A binder for this site on an archaeal 6-carboxytetrahydropterin synthase faced a mixed chemical problem. Acidic and basic side chains sat among histidines and small hydrophobic patches, and covering one kind of surface meant coming close to the others.

The target sequence: MISRRIYWRGEVSAAHRLELPYPSKCTDLHGHNYLIEIWATGELDETGMIIDYAEIKRSVSRYDHAFLNDMLEQPTAEQMAGAINESLRVPNVTELTVRVWEDRDSYAEVRWVREGH

The starting design, a 93-residue minibinder: GVNLELLRLEGMSEADAREIVRIYRKIREDEAAVTAEDVDRLRAALQRLSDAARVVRVTPAQERAMGLVIAHYLSAHLHGKGGRPPPVRIELR

Co-folded model of the target and the binder:
């Protein structure tokens, strides 16, 4: 049995603020150069791809040069990773992991597995 | 695009407002033409605003506009200064 997985990485520059029930510097307007890492496991389509890297780039690029509060109600790294993950669940992908680094020390990660895999 | 009058915040000097607008527009129109000096000037203007901003009130529209400026600054800093700079965080209220 052959298992196939692709990897993609890219950076986006974005700003946000969070609404929190306690004092925090995260409630100030600020931004990050995010590193986005993506692993997609799946089956080849008719073109020999699990998912097109260009489709991944388009989905991730929506967050580049952006104010994330326009796109996400609470724009945490977790929510950003989840939104990107959901956007890339094309039919041939059976497992998808999105990791979003806010800085060199901190990331959030969302893993999705298609039902019955 | 963003209404550039939204970038003229209370408590920001007129000179800093003009620099922010000028450089933000340049990044939007042609980020490859942005110089290291442009990035340094934008960073300095944002830093002065950040130092003052704990008392500056902004409307939601002004906040969105400044968020876009920060995002564009971070991109220009990452790509425009030669080598890989450390990440830069600009805090605004």
């Amino acid at each position: 049995m052959i298992s196939r997985r692709i990897y993609w990485r890219g950076e986006v520059s974005a700003a946000h603020r969070l609404e929190l029930p306690y004092p925090s510097k995260c409630t100030d307007l600020h931004g990050h150069n995010y590193l986005i890492e993506i692993w997609a496991t799946g089956e080849l389509d008719e073109t020999g791809m699990i998912i097109d890297y260009a489709e991944i780039k388009r989905s991730v690029s929506r967050y580049d040069h952006a104010f994330l509060n326009d796109m996400l109600e609470q724009p945490t790294a977790e929510q950003m990773a989840g939104a990107i993950n959901e956007s890339l669940r094309v039919p041939n992908v059976t497992e998808l992991t999105v990791r979003v680094w806010e800085d060199r020390d901190s990331y959030a990660e969302v893993r999705w597995v298609r039902e019955g895999h | 695009g963003v209404n550039l009058e939204l970038l003229r915040l209370e408590g920001m000097s007129e000179a800093d407002a003009r620099e922010i607008v000028r450089i933000y527009r340049k990044i939007r129109e042609d980020e490859a033409a942005v110089t290291a000096e442009d990035v340094d000037r934008l960073r300095a203007a944002l830093q002065r605003l950040s130092d003052a901003a704990r008392v500056v009130r902004v409307t939601p529209a002004q906040e969105r506009a400044m968020g876009l400026v920060i995002a564009h600054y971070l991109s220009a800093h990452l790509h425009g200064k030669g080598g890989r700079p450390p990440p830069v965080r600009i805090e605004l209220r």

All structures and outcomes here were computed, and none was confirmed by experiment. Each step tested one binder mutation against the reference, the best design up to that point.

## Step 1: Glu63

Taken alone, glutamate 63 to valine was predicted to bind far less tightly than the starting design. On the binder's third helix, the glutamate had formed a salt bridge with target Arg17 and rested against Phe67. Short, uncharged valine could not replace that ion pair, though the variant's pose was too uncertain to confirm this explanation.

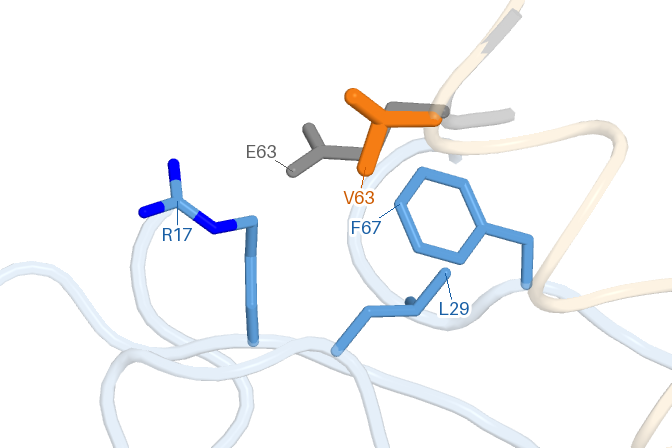
Glutamate 63 to valine, overlaid on the earlier pose near target Arg17, Leu29 and Phe67, with the old side chain gray, the new orange and target residues blue. Only one of the repeated predictions is pictured each time, with dashes for its possible hydrogen bonds; the text follows the consensus of the predictions, so the two can differ.

## Step 2: His72

For predicted binding, histidine 72 to proline was very harmful. Both residues touched target His65. Proline, however, lacks the backbone NH that a helix needs for hydrogen bonding, so it probably strained the third helix, which carried most of the interface.

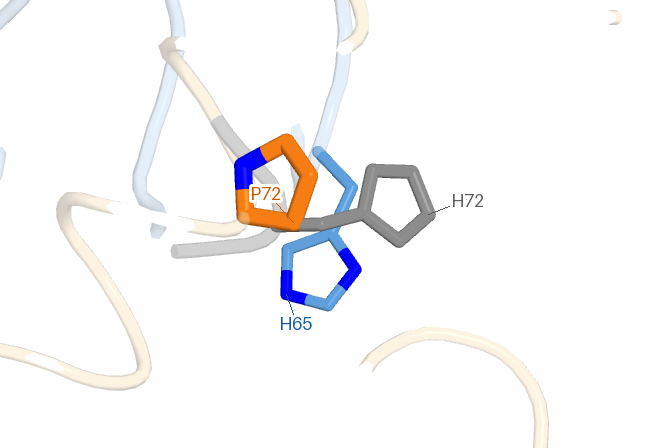
Histidine 72 to proline, beside target His65.

## Step 3: Ala71

With alanine 71 changed to isoleucine, the complex was expected to be less stable. The alanine sat on the same helix against target Ala14, His65 and Ala66. Isoleucine also reached Ser13 and Ala15, but binder Glu63 and Arg64 lost packing elsewhere, suggesting that the added bulk nudged the helix out of place.

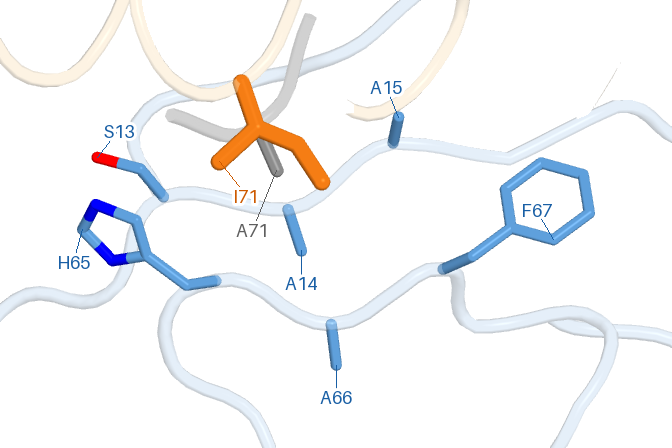
Alanine 71 to isoleucine, among target Ser13, Ala14, Ala15, His65 and Ala66.

## Step 4: Met66

The methionine 66 to arginine variant was predicted to bind about as tightly as the reference. Either side chain only grazed target Leu29 from the third helix. A salt bridge appeared between binder Arg93 and target Asp28 without evident benefit, and the starting design remained the reference.

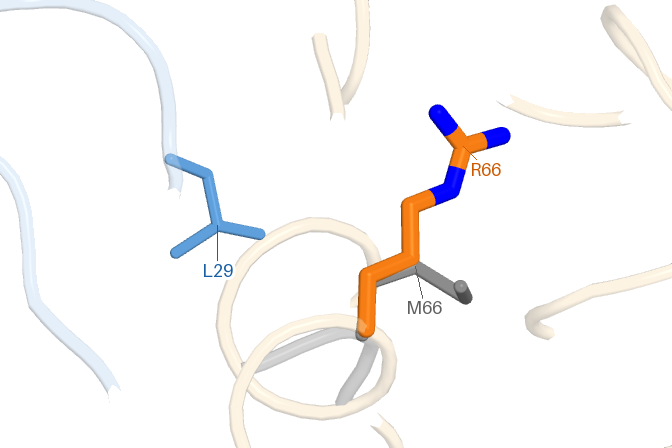
Methionine 66 to arginine, near target Leu29.

## Step 5: Leu78

Leucine 78 to lysine benefited predicted binding, and this variant became the reference. The leucine, farther along the third helix, had lain against Glu11 and Asn33 on the target's strands. Lysine formed a salt bridge with Glu11 and a hydrogen bond to Ser13, apparently giving this polar patch partners that a hydrocarbon could not.

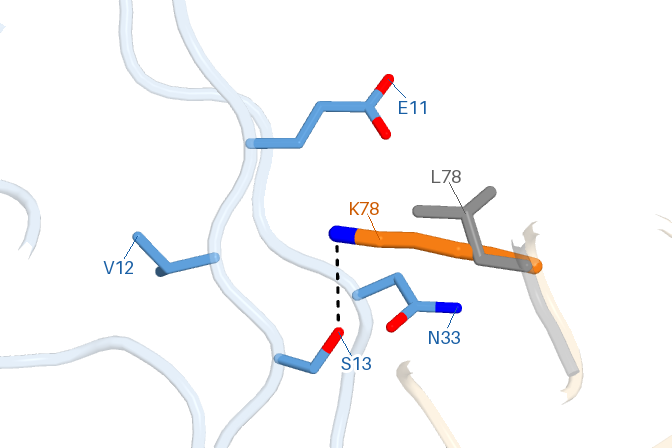
Leucine 78 to lysine, with target Glu11, Ser13 and Asn33.

## Step 6: Glu31

After glutamate 31 to phenylalanine, the modelled complex was about as stable as before. This loop glutamate had hydrogen-bonded to target His65, whereas the aromatic ring found no lasting contact. The bond seemed dispensable, perhaps because water could take its place.

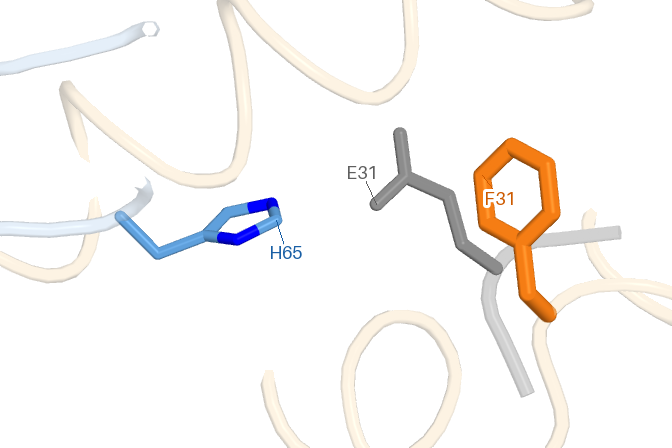
Glutamate 31 to phenylalanine, near target His65.

## Step 7: Glu31

On its own, glutamate 31 to glutamine gave a computed affinity close to the reference's. Even this similarly shaped amide failed to hold target His65. Binder Lys78 meanwhile switched its salt bridge from target Glu11 to Asp64, hinting that it had a choice of acidic partners. Glu31 stayed.

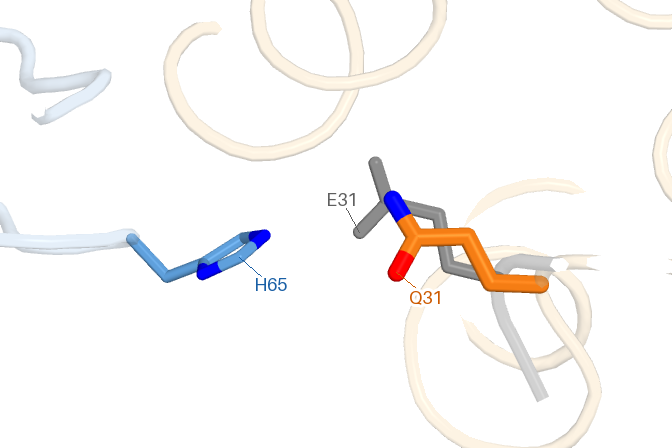
Glutamate 31 to glutamine, near target His65.

## Step 8: Ala71

Alanine 71 to threonine was detrimental to predicted binding. Threonine added target Ser13 and Ala15 to the alanine's contacts with Ala14 and His65, while binder Leu68 lost touch with target Ala66. Even a small branched side chain appeared to crowd this spot.

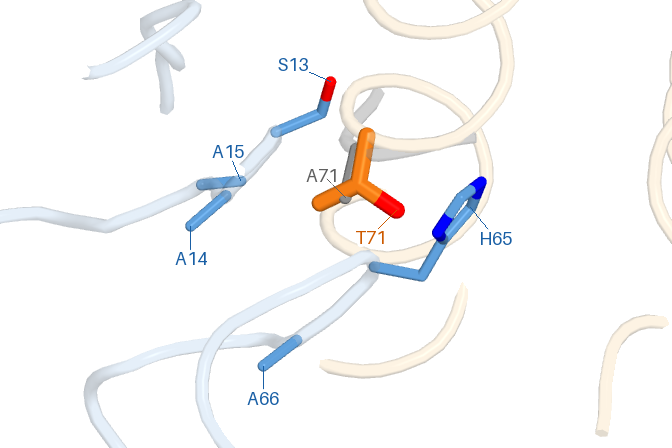
Alanine 71 to threonine, among target Ser13, Ala14, Ala15 and His65.

## Step 9: Leu74

Once leucine 74 became threonine, the complex was expected to keep roughly the same stability. Both residues lay on the third helix against target Gly31 and His32, with a backbone hydrogen bond to Asn33. Such a bond needs no particular side chain, which may explain the tolerance. The mutation was not kept.

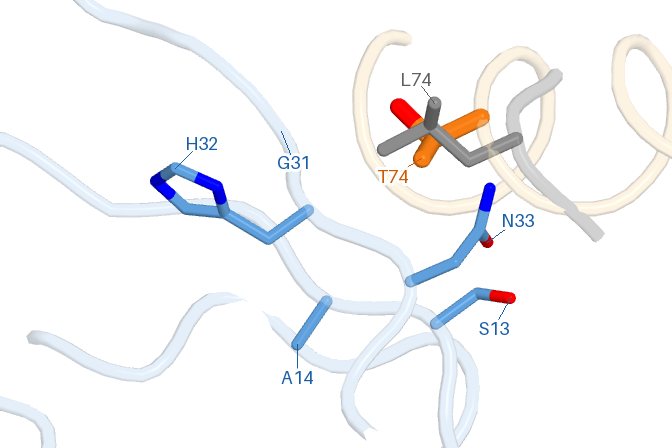
Leucine 74 to threonine, against target Gly31, His32 and Asn33.

## Step 10: Ala71

The alanine 71 to aspartate variant was predicted to bind much more weakly than the reference. Aspartate still met target Ala14 and His65 and added a hydrogen bond to the Ala66 backbone. That was probably poor compensation for stripping water from a carboxylate and squeezing it into an alanine's space.

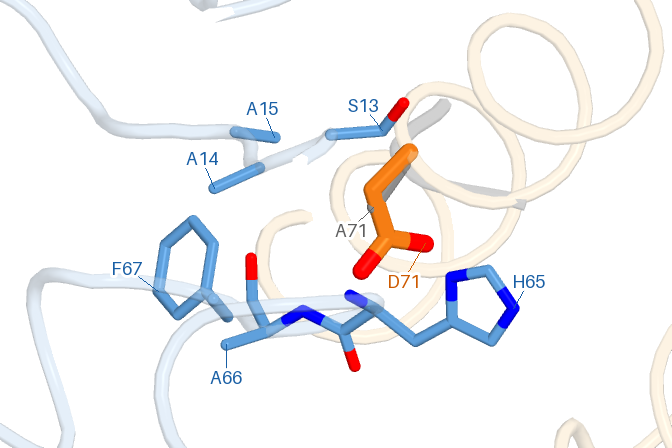
Aspartate in place of alanine 71, among target Ala14, His65 and Ala66.

## Step 11: His72

For predicted binding, histidine 72 to serine was essentially inconsequential, and it was not adopted. Serine traded the ring's packing against target His65 for a hydrogen bond to it. The ring thus looked replaceable, supporting the idea that proline's trouble had been its backbone.

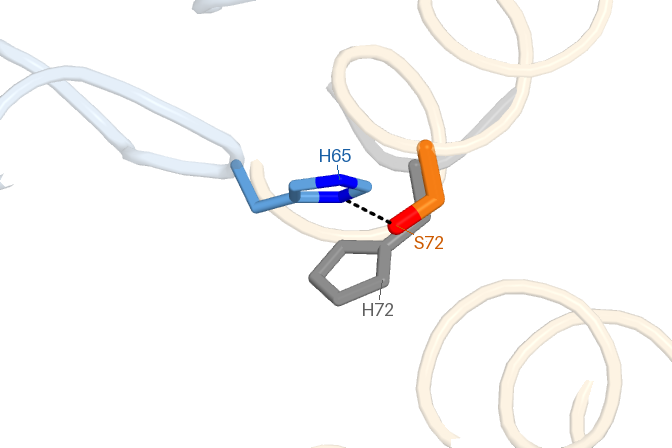
Histidine 72 to serine, beside target His65.

## Step 12: Leu74

Leucine 74 to methionine left the computed stability of the complex about unchanged. The flexible methionine retained the contacts with target Gly31 and His32 and the backbone bond to Asn33, and it now leaned on Asn33 too. The extra contact brought no clear gain, so leucine stayed.

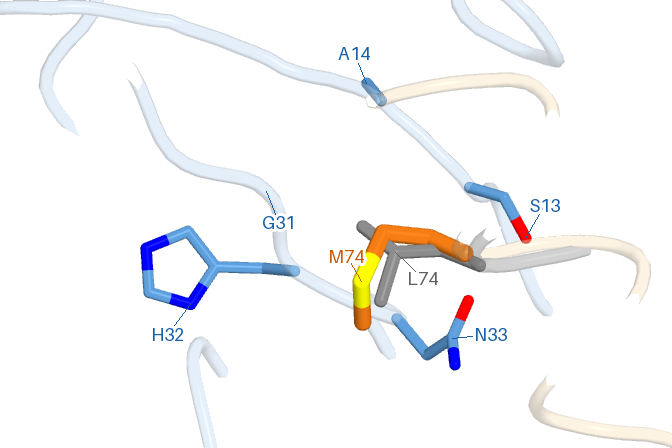
Leucine 74 to methionine, against target Gly31, His32 and Asn33.

## Step 13: Met66

By itself, methionine 66 to glutamine was expected to loosen binding. Glutamine, like methionine, merely brushed target Leu29, although binder Lys78 lost its hydrogen bond to target Ser13. The local contacts did not explain why glutamine suffered where arginine had not.

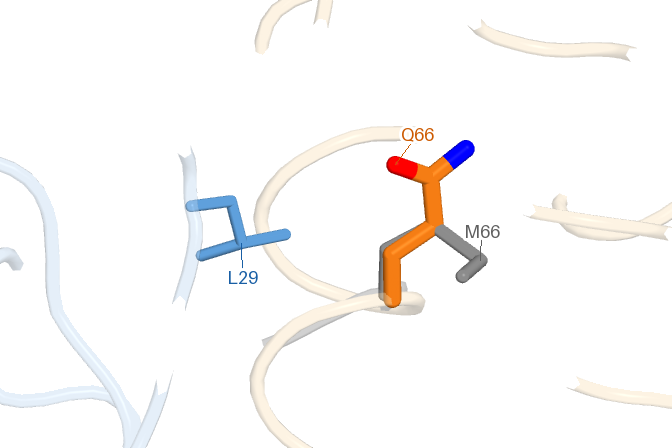
Methionine 66 to glutamine, near target Leu29.

## Step 14: Ala71

Alanine 71 to isoleucine, now tried alongside Lys78, did great harm to predicted binding. Isoleucine again spread across target Ser13, Ala15 and Ala66, while binder Leu68 lost target Ala66 and binder Ile70 lost target Ala15. The larger residue seemed to win its contacts at its neighbors' expense.

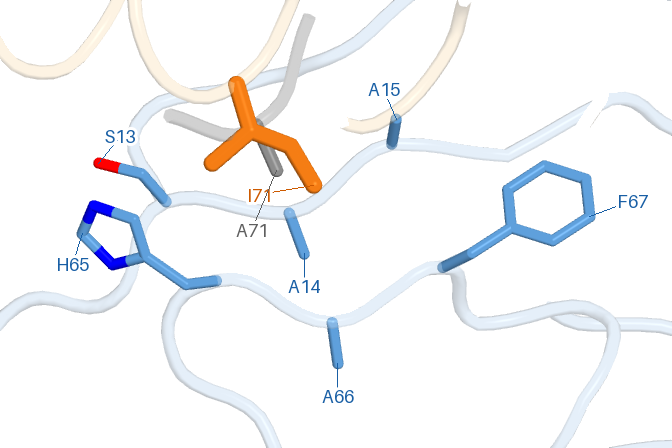
Alanine 71 to isoleucine, among target Ser13, Ala14, Ala15, His65 and Ala66.

## Step 15: Ser75

With serine 75 changed to glutamine, the modelled complex was far less stable. One helical turn from Ala71, the serine had hydrogen-bonded to target His65 and, through a backbone interaction, to Ser13. Glutamine bonded to Ser13 but only rested against His65, and binder Lys78 lost its own bond to Ser13. The longer side chain probably did not fit.

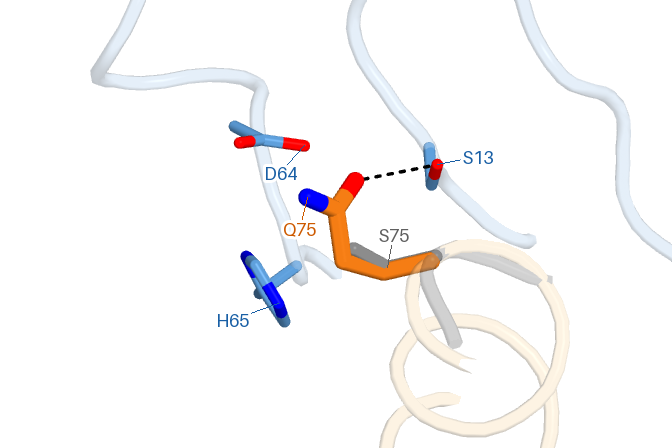
Serine 75 to glutamine, with target Ser13, Asp64 and His65.

## Step 16: Ser75

The serine 75 to histidine variant was predicted to bind far less tightly than the reference. Histidine preserved a hydrogen bond to target His65, but both it and binder Lys78 were left without a bond to target Ser13. Bonding to His65 was evidently not enough, and size was the likeliest problem shared with glutamine.

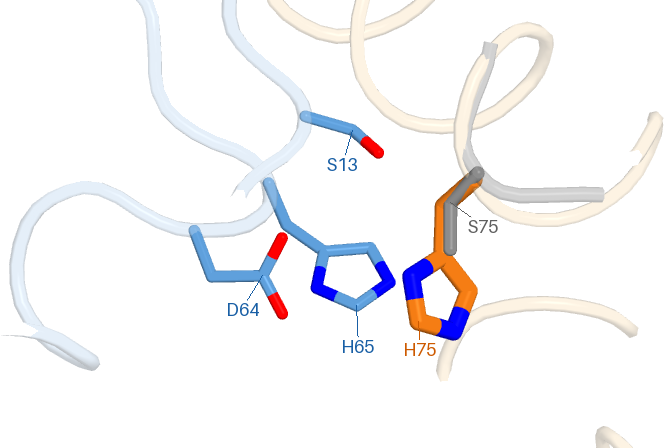
Serine 75 to histidine, with target Ser13, Asp64 and His65.

## Step 17: Glu91

Glutamate 91 to glutamine was favorable for predicted binding, and the variant became the reference. In the binder's C-terminal loop, the glutamate had no consistent contact, though in the starting design it had sat near the like-charged target Asp28. Neutral glutamine settled against Asp28, plausibly because the repulsion was gone.

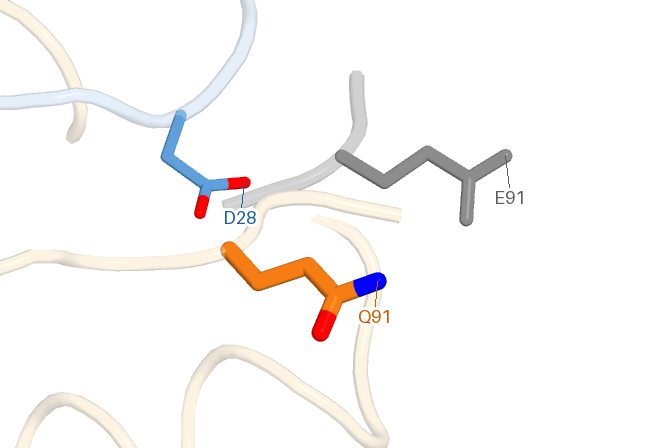
Glutamate 91 to glutamine near target Asp28, with the old binder overlaid on the new pose.

## Step 18: Arg89

Given arginine 89 to proline, the complex was expected to lose stability. From the same loop, the arginine had formed a salt bridge with target Asp28 and hydrogen bonds to His30 and the Lys25 backbone. Proline kept only a contact with His30, and losing that polar network probably accounted for the decline.

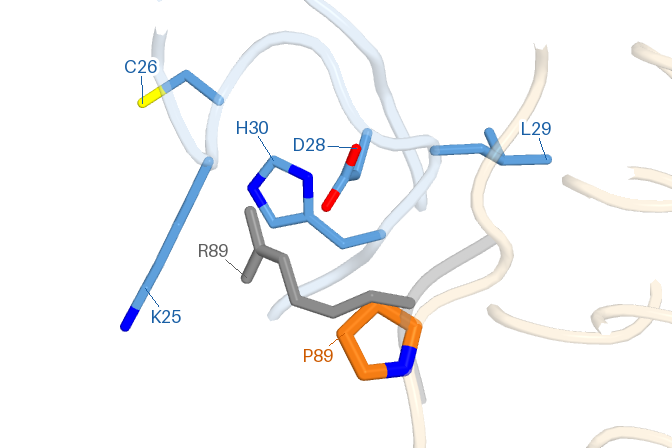
Arginine 89 to proline, near target Lys25, Asp28 and His30.

## What the target wanted

The best design combined leucine 78 to lysine with glutamate 91 to glutamine. It had a confidently modelled interface and was predicted to bind far better than the start.

Its sequence: GVNLELLRLEGMSEADAREIVRIYRKIREDEAAVTAEDVDRLRAALQRLSDAARVVRVTPAQERAMGLVIAHYLSAHKHGKGGRPPPVRIQLR

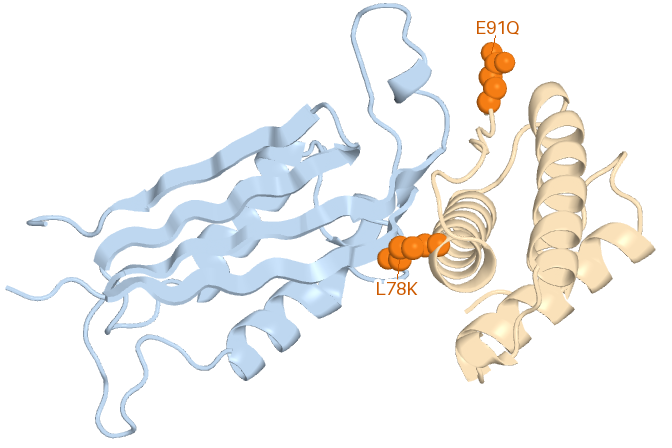
The final complex, with the target pale blue, the binder pale orange and the mutated side chains as orange spheres.

The predictions favored an unbroken third helix with small residues where it lay closest to the target: Ala71 against target Ala14 and His65, and Ser75 beside His65. Every larger replacement tried at those positions fared worse, even when it added contacts, as did proline at 72. Binder Leu68 and Ile70 supplied hydrophobic packing, though neither was varied.

Around this core, the predictions favored matching the target's charges: binder Lys78 for target Glu11, binder Arg89 and a neutral Gln91 for target Asp28, and, less certainly, binder Glu63 for target Arg17. Binder positions 31 and 74 tolerated the changes tried, while 66 gave mixed results. The main things to avoid were bulk or buried charge in the snug center, proline in the helix, and an acid facing an acid.